Target: acetyltransferase from Archangiaceae (the sequence may be one domain of it), numbered sequentially along the chain: MDIGQYLRRLGYEGTRAPKLETLRALHHRHLESVPFENLDVHSRRPIVLDEAAFFDKVVRRNRGGFCYELNGLFAALLRALGFQVTYLSGRVSPDGIHPSGPEFDHLVLEVSLDGSSWLVDVGFGEGFVEPPPLVPGPWDSGGQRFHLERLGEDWSLSQDVPGGTRKLLYVFSCVPRRLEEFSEMCRYHQTSPDSFFLKNTLCSLKTPTGRVTLSGNRLIVTGQGQRVERQLATAEDIERALLEHFGIPCGALGGAAAP

Starting binder: a nanobody, likewise numbered sequentially: QVQLVETGGGLVQAGGSLRLSCATSGFNVEEYFNGWYRQAPGKERELVASITIDGSTGYADSVKGRFTISRDNAKNTISLEMNSLKPDDTAVYYCNISEFFFSSFSNWGQGTQVTVSS

Predicted starting complex, target first:
């Protein structure tokens, strides 16, 4: 892996030492630099769980990905920098109440550092900016409040809704997994009409003041208590928005309509 | 502009029923995660019922079997049918529209009071 090229992709110029400050900065830069997106699902380009393929897509071609790609690639970077990283299986809560998602529905990371464990996730779409220690309790991150709680031998991650209380995001255990164990669910999220990711094209990126999201033909900008939504009329408008807001090159959506 | 307005709250005796409605404008409800939340005096606001983009529903254990969330895409409304009401259901009820995975910003109504007398 070309560490320097990845760090440039993130706009990161700090220390490479495997310390907490490095982890925190890289996590933040990743969320603001690399979009969450499912464009290959909708352009019928297979997503395979291969670190070289992740690097080529995200770093060399300036794309994003979904949880398997983003956390899979980030784990490779962190390991190359000397961090001790473990893949964890998460069960997502689509209803915000129950973890009804199956095992391997989400790929999340544990980093062991100085006798402590840290939860790391650059691949959920929207989530915490700073990795928390794996201890029960709330923490504030990026203007949002999150909660880690024990759920038997598992952990739950919840997020406060503004003006409300907690919405369950996912449940995970600290059972170490291998990347290939996620392959079946990764295939499911590329092929099943029941998967959320087949409903619309999605592309989302954290900004310093909020978030920009393209969902189907809807461009949504949020931040500072404001939400502005615009409907894009043409495929050319969508490709322009992908480039302007996400840095995604023209043609990312064009796979299926060959020649 | 995005607006949500709850109606249908009031006083009801234990065992009774109410139907809450959330009128929305400025967006299509079927394109978002929709939720009903409640906040009892001295407690945190909690999610009690949800409906996803694909129409799947979820319920808090405390209301499962008694409450039903529904969505009318033609009227752009989200409803909560509440049956077998208990005094513990007394709260201000809020409807909410959000983009569950990609937005920290949510849109809330002003809330409607539900009071269940013993």
């Amino acid at each position: 892996m070309d560490i320097g090229q990845y760090l440039r992709r993130l706009g990161y110029e700090g220390t490479r030492a495997p310390k907490l400050e490095t982890l925190r900065a890289l996590h933040h830069r990743h969320l603001e630099s690399v979009p969450f997106e499912n464009l290959d699902v909708h352009s019928r380009r297979p997503i395979v769980l291969d670190e070289a393929a992740f690097f080529d897509k995200v770093v060399r071609r300036n794309r994003g990905g979904f949880c398997y790609e983003l956390n899979g690639l980030f784990a490779a970077l962190l390991r190359a920098l000397g961090f001790q990283v473990t893949y964890l299986s998460g069960r997502v809560s689509p209803d915000g109440i129950h973890p009804s998602g199956p095992e391997f529905d989400h790929l999340v990371l544990e980093v062991s550092l100085d006798g402590s464990s840290w939860l790391v996730d650059v691949g959920f779409g929207e989530g915490f900016v700073e990795p928390p220690p794996l201890v029960p309790g709330p923490w504030d991150s990026g203007g949002q409040r999150f909660h880690l709680e024990r759920l038997g031998e598992d952990w739950s991650l919840s997020q406060d809704v503004p003006g409300g209380t907690r919405k369950l995001l996912y449940v995970f255990s600290c059972v170490p997994r291998r990347l290939e164990e996620f392959s079946e669910m990764c295939r499911y999220h590329q092929t099943s009409p029941d998967s959320f990711f087949l409903k619309n094209t999605l592309c989302s990126l954290k900004t310093p003041t909020g978030r920009v999201t393209l969902s189907g033909n809807r461009l949504i900008v949020t931040g500072q208590g404001q939400r502005v939504e615009r409907q894009l009329a043409t495929a050319e408008d969508i490709e322009r928005a992908l480039l302007e807001h996400f840095g995604i090159p023209c043609g990312a959506l064009g796979g299926a309509a060959a020649p | 502009q995005v607006q949500l307005v709850e109606t249908g709250g009031g006083l009801v005796q234990a065992g009774g029923s109410l139907r809450l409605s959330c009128a929305t404008s400025g967006f299509n409800v079927e394109e978002y995660f929709n939720g009903w939340y409640r906040q009892a005096p001295g407690k945190e606001r909690e999610l009690v019922a949800s409906i996803t983009i694909d129409g799947s529903t979820g319920y808090a254990d405390s209301v499962k079997g008694r409450f039903t969330i529904s969505r009318d895409n033609a009227k752009n409304t989200i409803s909560l049918e509440m049956n077998s009401l208990k005094p513990d259901d007394t709260a201000v009820y809020y409807c909410n529209i959000s983009e569950f995975f990609f937005s920290s910003f949510s849109n809330w109504g002003q809330g409607t009071q539900v009071t269940v007398s013993s």

Every structure and every verdict on binding below is computed; none comes from an experiment.

## E99K + F102G

Relative to the parent, here the starting binder, would E99K + F102G be expected to raise or lower binding to the target?

Lower it, most likely, and by a wide margin. Both changes are in CDR3. In the parent, binder E99 forms salt bridges with target R218 and R227, while F102 fills a pocket lined by target F36, G125, L202, S204, R211 and T213. The mutant has no reliable modelled pose, so its new contacts can't be read. Lysine carries the same charge as the two arginines and glycine has no side chain to fill the pocket, so either change could plausibly hurt. The parent stays.

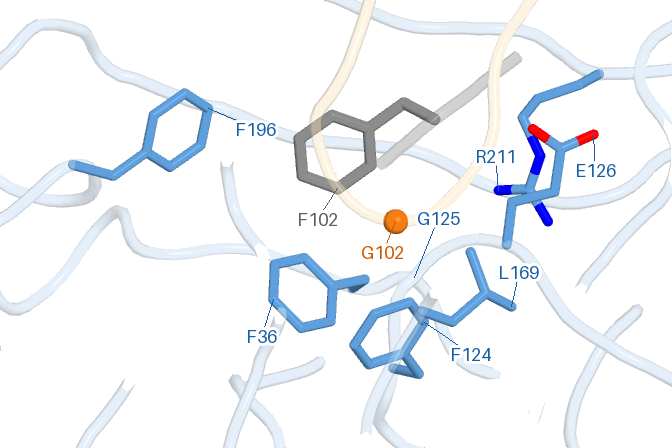
Close-up of F102G, the mutant laid onto the parent's pose, with the old side chain gray, the new one orange and target residues including F36, G125 and R211 blue. The close-ups each come from a single predicted structure, whose polar contacts are dashed; the description keeps to bonds found in a majority of the models.

## E99M + F102K

Does the E99M + F102K mutant retain less predicted affinity for the target than the parent?

Yes, far less. The same two CDR3 positions change, and again the model settles on no trustworthy pose. What is at stake is known from the parent: E99's salt bridges to target R218 and R227, and F102's place beside F36 and L202. Methionine has no charge to offer the arginines, and lysine brings a charge to a pocket that held an aromatic ring. These are likely reasons, but the pair can't be separated. The parent is unchanged.

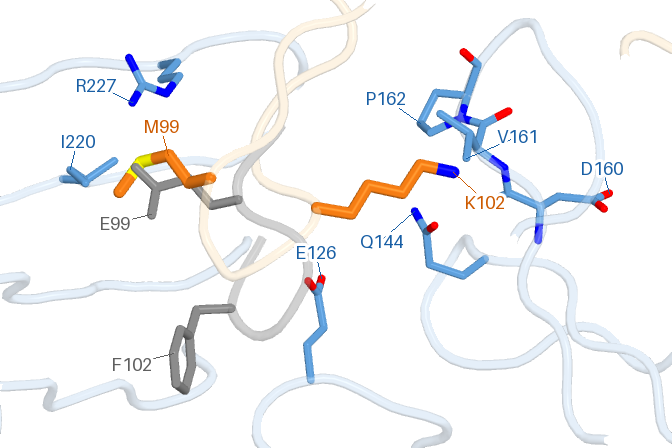
Close-up of E99M and F102K, the mutant laid onto the parent's pose, with target residues including E126, V161 and R227.

## G58Y + F102Y + S103P

Is this binder improved by G58Y + F102Y + S103P?

It appears not; predicted binding worsens. In CDR2, Y58 gains contact with target I97 and H98, where G58 made only faint contact with D95 and I97. In CDR3, Y102 stays against G125, L202, S204 and R211 and meets E126, but leaves F36 and T213. P103 touches Q159 and loses the backbone H-bond that S103 made to E126. Further off, binder Y32 loses its H-bond to E229 and its contact with R227. The lost bonds may outweigh the new contacts, though no single change can be blamed. The parent stays.

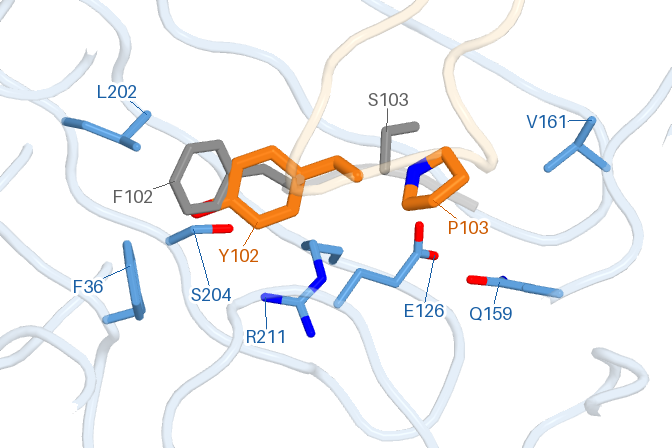
Close-up of F102Y and S103P, with target residues including F36, E126, Q159 and L202.

## E99D + S103G + F105W

Will the target be bound less tightly after E99D + S103G + F105W?

No, more tightly, by prediction. All three changes are in CDR3. D99 keeps the salt bridge to target R227 but gives up the one to R218. G103 keeps the backbone H-bond to E126. W105 still lies against R227, though it leaves T222 and G225, which F105 had touched. Nearby, S106 gains a side-chain H-bond to the backbone of P162, while framework R45 loses its contacts with T165. With gains and losses this mixed, the contacts don't explain the improvement, and the three changes share the credit. All three carry forward: the parent now has D99, G103 and W105.

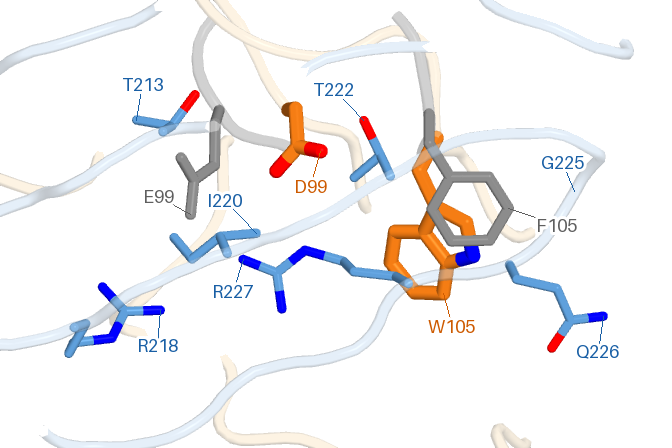
Close-up of E99D and F105W, with target residues including R218, T222, Q226 and R227.

## Y59S + S104E + W105K

Would swapping the parent for the Y59S + S104E + W105K mutant improve the predicted hit against the target?

No, it's a large setback. Y59, in CDR2, makes only slight contact with the target, and S59 does little more. In CDR3, E104 exchanges S104's contact with target Q144 for one with T222. K105 leaves R227 and only grazes P162. S106 loses its H-bond to P162, and framework W108 loses contact with G163 and G164. Lysine shares R227's positive charge, so it is probably a poor substitute for tryptophan there, but the other changes may contribute. The parent stays.

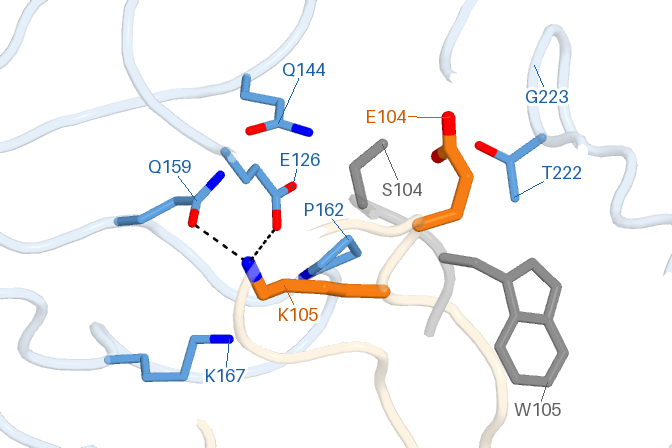
Close-up of S104E and W105K, with target residues including Q144, P162 and T222.

## D99E + F101Q

Would one anticipate the D99E + F101Q mutant to bind the target less well than the parent?

No, comparable binding is anticipated. E99 keeps D99's salt bridge to target R227, as an acid of either length can. Q101 leaves F196 but stays against F124, adds a side-chain H-bond to F124's backbone, and keeps the backbone pairing with E126. F102 gains F196 and loses T213, and S106 loses its H-bond to P162. The preserved contacts probably account for the level result. With no gain, neither change is carried forward.

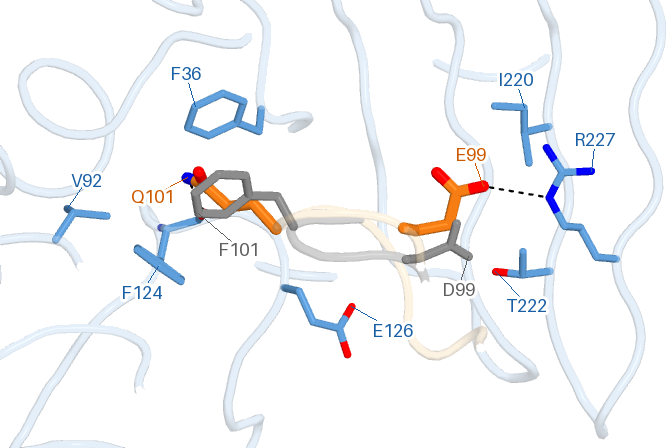
Close-up of D99E and F101Q, with target residues including F124, E126 and R227.

## Y59F + D99S + F101A

Relative to the parent, would Y59F + D99S + F101A be expected to raise or lower binding to the target?

Lower it, most likely, and severely. No dependable pose emerges, so only the parent's contacts can be discussed. D99 holds a salt bridge to target R227, F101 lies against F124 and F196, and Y59 has little contact to lose. Serine can't supply the acid's charge, and alanine is much smaller than phenylalanine. Those two losses are the likelier causes, but they can't be told apart. The parent is kept.

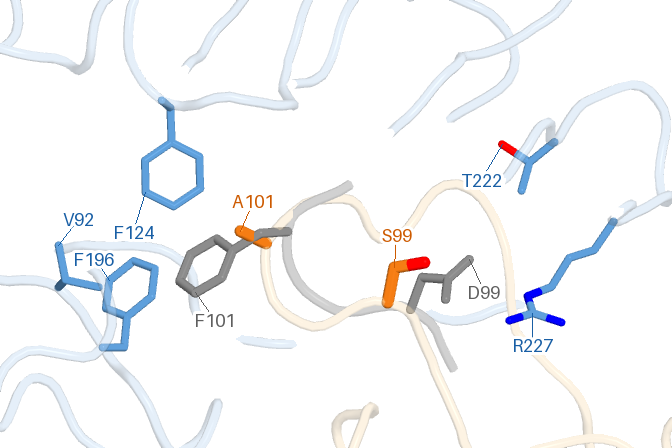
Close-up of D99S and F101A, with target residues including F124, F196 and R227.

## G103T + S104P

Does the G103T + S104P mutant retain less predicted affinity for the target than the parent?

Yes, much less. These neighbors are in CDR3, and the modelled binder shifts on the target. G103's backbone H-bond to E126 disappears, leaving T103 with only light contacts. P104 trades S104's contact with Q144 for one with V161. Binder Y32 leaves R227 and F100 leaves K167, while F100 gains L202. Proline restricts the backbone, which may disturb the loop, but threonine's share is unknown. The parent stays.

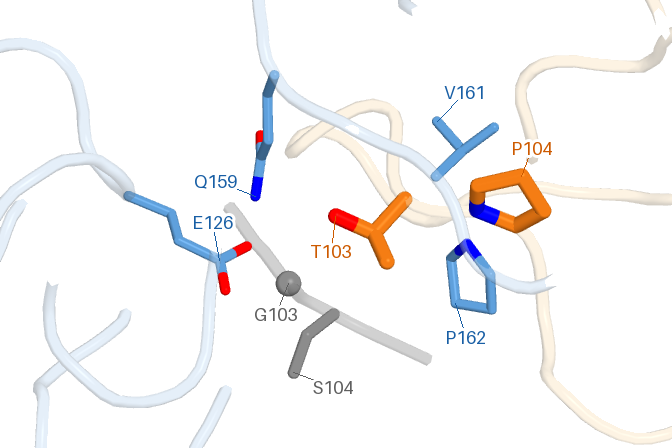
Close-up of G103T and S104P, the old binder laid onto the new pose, with target residues E126, Q159, V161 and P162.

## Y59T + S98W

Is this binder improved by Y59T + S98W?

It appears not; predicted binding worsens. T59, in CDR2, has only slight contact with target I97 and H98, much as Y59 did. W98, at the start of CDR3, now lies against K167, which S98 scarcely reached. Elsewhere F33 loses D95, S104 loses Q144 and W108 loses G164. The bulk of tryptophan may displace these neighbors, though the pair leaves that unproven. The parent is unchanged.

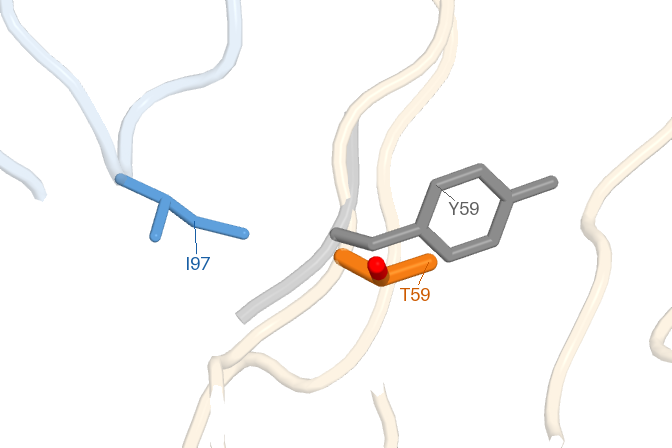
Close-up of Y59T, with target residue I97.

## F27K + E31Q

Will the target be bound less tightly after F27K + E31Q?

No, more tightly, by prediction. Both changes are in CDR1. F27 had no lasting contact with the target; K27's side chain makes an H-bond to the backbone of R227, despite the like charge nearby. Q31 stays against R218 but gives up E31's salt bridge to it. It also removes a negative charge that lay close to target E229, and that relief may help offset the lost bridge. The two changes share the credit. Both carry forward, so the parent now has K27, Q31, D99, G103 and W105.

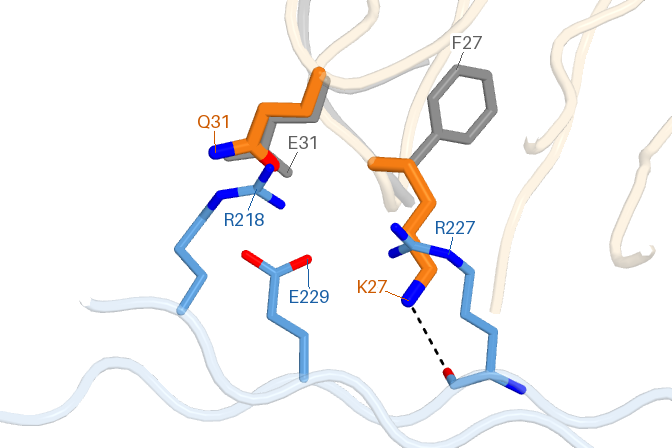
Close-up of F27K and E31Q, with target residues R218, R227 and E229.

## Y32R + G103R + W105Q

Would swapping the parent for the Y32R + G103R + W105Q mutant improve the predicted hit against the target?

No, it's a large setback. The modelled pose shifts. In CDR1, R32 loses touch with the target, where Y32 had an H-bond and close contact with R227. In CDR3, R103 gains H-bonds to E126 and Q159, and Q105 gains several around R211, T213 and T222. Yet Q31 loses R218, and D61 loses its H-bond to H98. So many new polar contacts don't explain the fall; the shifted pose is a possible cause. The parent stays.

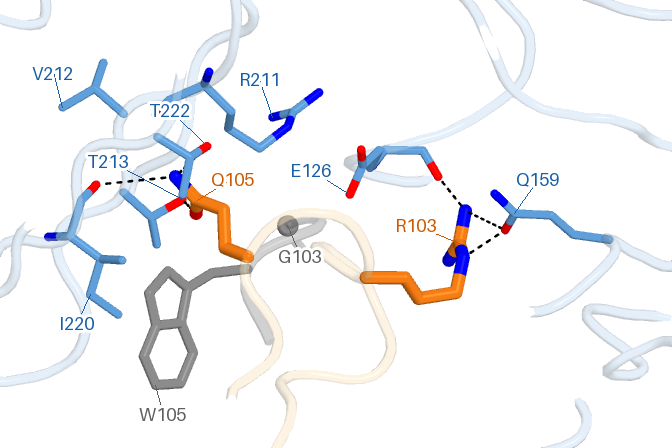
Close-up of G103R and W105Q, the old binder laid onto the new pose, with target residues including E126, Q159, R211 and T222.

## S50F + F102T + W105Q

Would one anticipate the S50F + F102T + W105Q mutant to bind the target less well than the parent?

Yes, far weaker binding is anticipated. The prediction gives no pose worth reading. In the parent, CDR2's S50 makes a side-chain H-bond to the backbone of D95, F102 fills the pocket by F36 and L202, and W105 lies on Q226 and R227. Phenylalanine can't replace serine's H-bond, and threonine is small for F102's pocket. Any of the three changes could be responsible. The parent is kept.

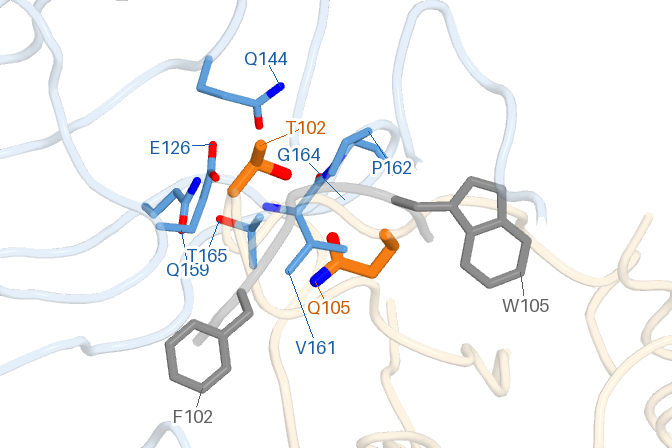
Close-up of F102T and W105Q, the mutant laid onto the parent's pose, with target residues including E126, Q144 and P162.

## S50N + F101V

Relative to the parent, would S50N + F101V be expected to raise or lower binding to the target?

Lower it, most likely, and by a wide margin. Once more the pose can't be trusted. S50 risks its H-bond to the backbone of D95; F101 risks its contacts with V92, F124 and F196. Asparagine is polar but larger than serine, and valine is smaller than phenylalanine and not aromatic. A poor fit at either place is plausible, and the pair doesn't show which matters more. The parent stays.

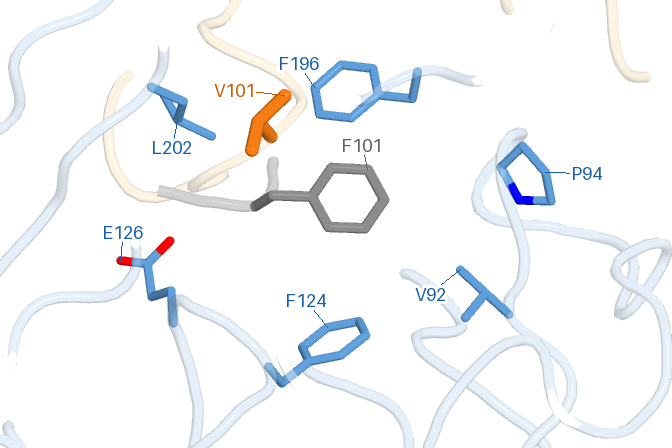
Close-up of F101V, with target residues including V92, F124 and F196.

## Q31Y + F102Y

Does the Q31Y + F102Y mutant retain less predicted affinity for the target than the parent?

Yes, it retains less. In CDR1, Y31 still lies against target R218, as Q31 did. In CDR3, Y102 keeps L202 and gains T213, I220 and an H-bond to S215, but it leaves F36, G125, F196 and S204. F100 also loses P94 and G96. Tyrosine's added hydroxyl may suit this pocket poorly, although Q31Y could also contribute. The parent is unchanged.

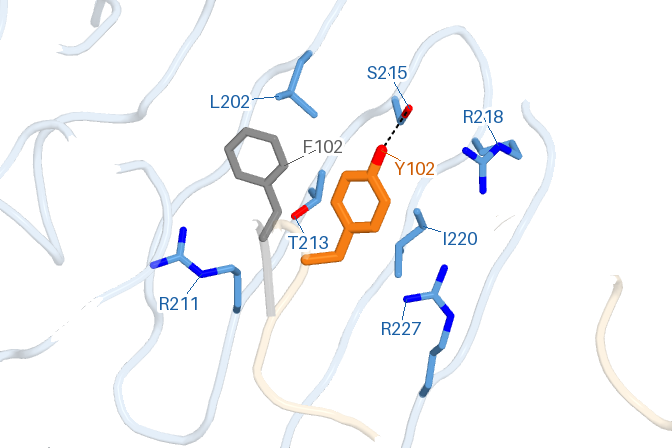
Close-up of F102Y, with target residues including L202, T213, S215 and I220.

## D54S + G103H

Is this binder improved by D54S + G103H?

It appears not; predicted binding worsens. In CDR2, S54 loses D54's salt bridge to target K199. In CDR3, H103 gains a backbone H-bond to E126, side-chain H-bonds to T213 and T222, and contact with R211 and I220. F102 leaves F196, and D99 loses its backbone H-bond to K167. The lost salt bridge may matter, but the contacts alone don't settle why so many gains accompany a worse result. The parent stays.

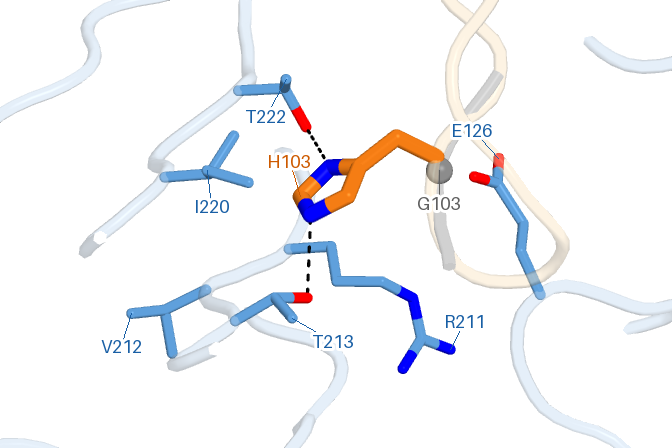
Close-up of G103H, with target residues including E126, R211, T213 and T222.

## S56R + S106A

Will the target be bound less tightly after S56R + S106A?

No, more tightly, by prediction. R56, in CDR2, comes only marginally near target P94, where S56 had no lasting contact. In CDR3, A106 loses S106's side-chain H-bond to the backbone of P162 but rests against P162 itself. Alanine's small nonpolar side chain may suit the proline, though R56 could share the credit. Both changes carry forward.

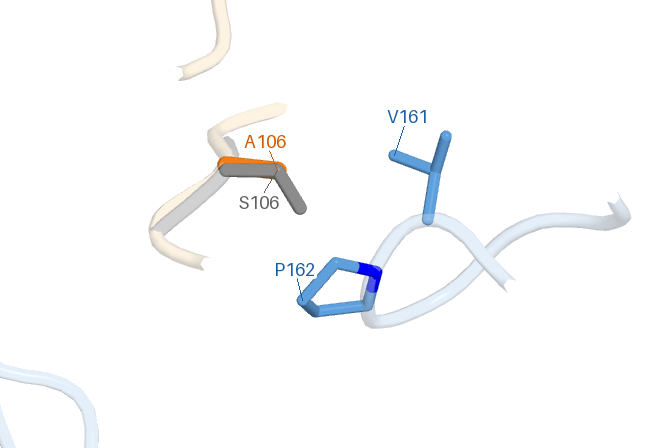
Close-up of S106A, with target residues V161 and P162.

## The best design

The last mutant is the best overall, and is predicted to bind far better than the starting binder. It carries F27K + E31Q + S56R + E99D + S103G + F105W + S106A: QVQLVETGGGLVQAGGSLRLSCATSGKNVEQYFNGWYRQAPGKERELVASITIDGRTGYADSVKGRFTISRDNAKNTISLEMNSLKPDDTAVYYCNISDFFFGSWANWGQGTQVTVSS

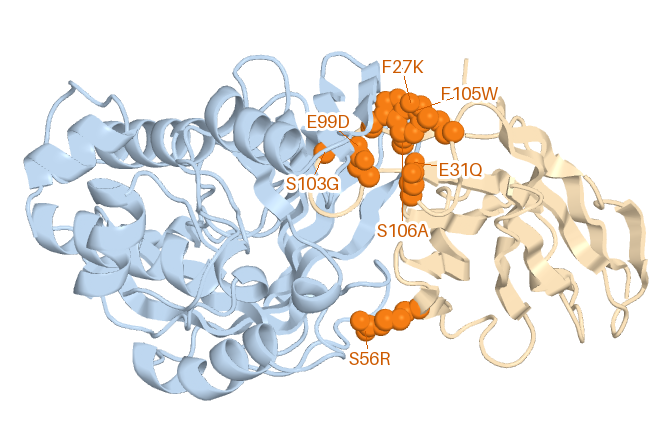
The whole final complex, with the target pale blue, the binder pale orange and the side chains that differ from the start shown as orange spheres.

## What this target wants from a binder

The predictions favor a CDR3-led interface. Position 99 wants an acid facing target R227: aspartate and glutamate both serve, while lysine, methionine and serine appear only in mutants that fall far. Position 102 favors phenylalanine in the pocket near F36, G125, L202 and S204. Tyrosine accompanies smaller losses than glycine, lysine or threonine, though always with other changes.

At 101, phenylalanine works against V92 and F124, and glutamine was tolerated alongside D99E; alanine and valine are best avoided. At 105, tryptophan beside Q226 and R227 is favored over lysine or glutamine. Glycine is the safest choice at 103, since proline, threonine, arginine and histidine all come with losses. At 104, keep serine near Q144 rather than glutamate or proline. At 106, alanine against P162 is favored.

Around this core, keep Y32 on R227 and the small, H-bonding S50 at D95. K27 and Q31 arrive together in a gain, so their separate worth is unknown, as is that of R56. Changes at 54, 58, 59 and 98 appear only in losing combinations and offer no clear case for change. Above all, more contacts don't guarantee better predicted binding: the arginine and histidine mutants at 103 gained many and still fell behind.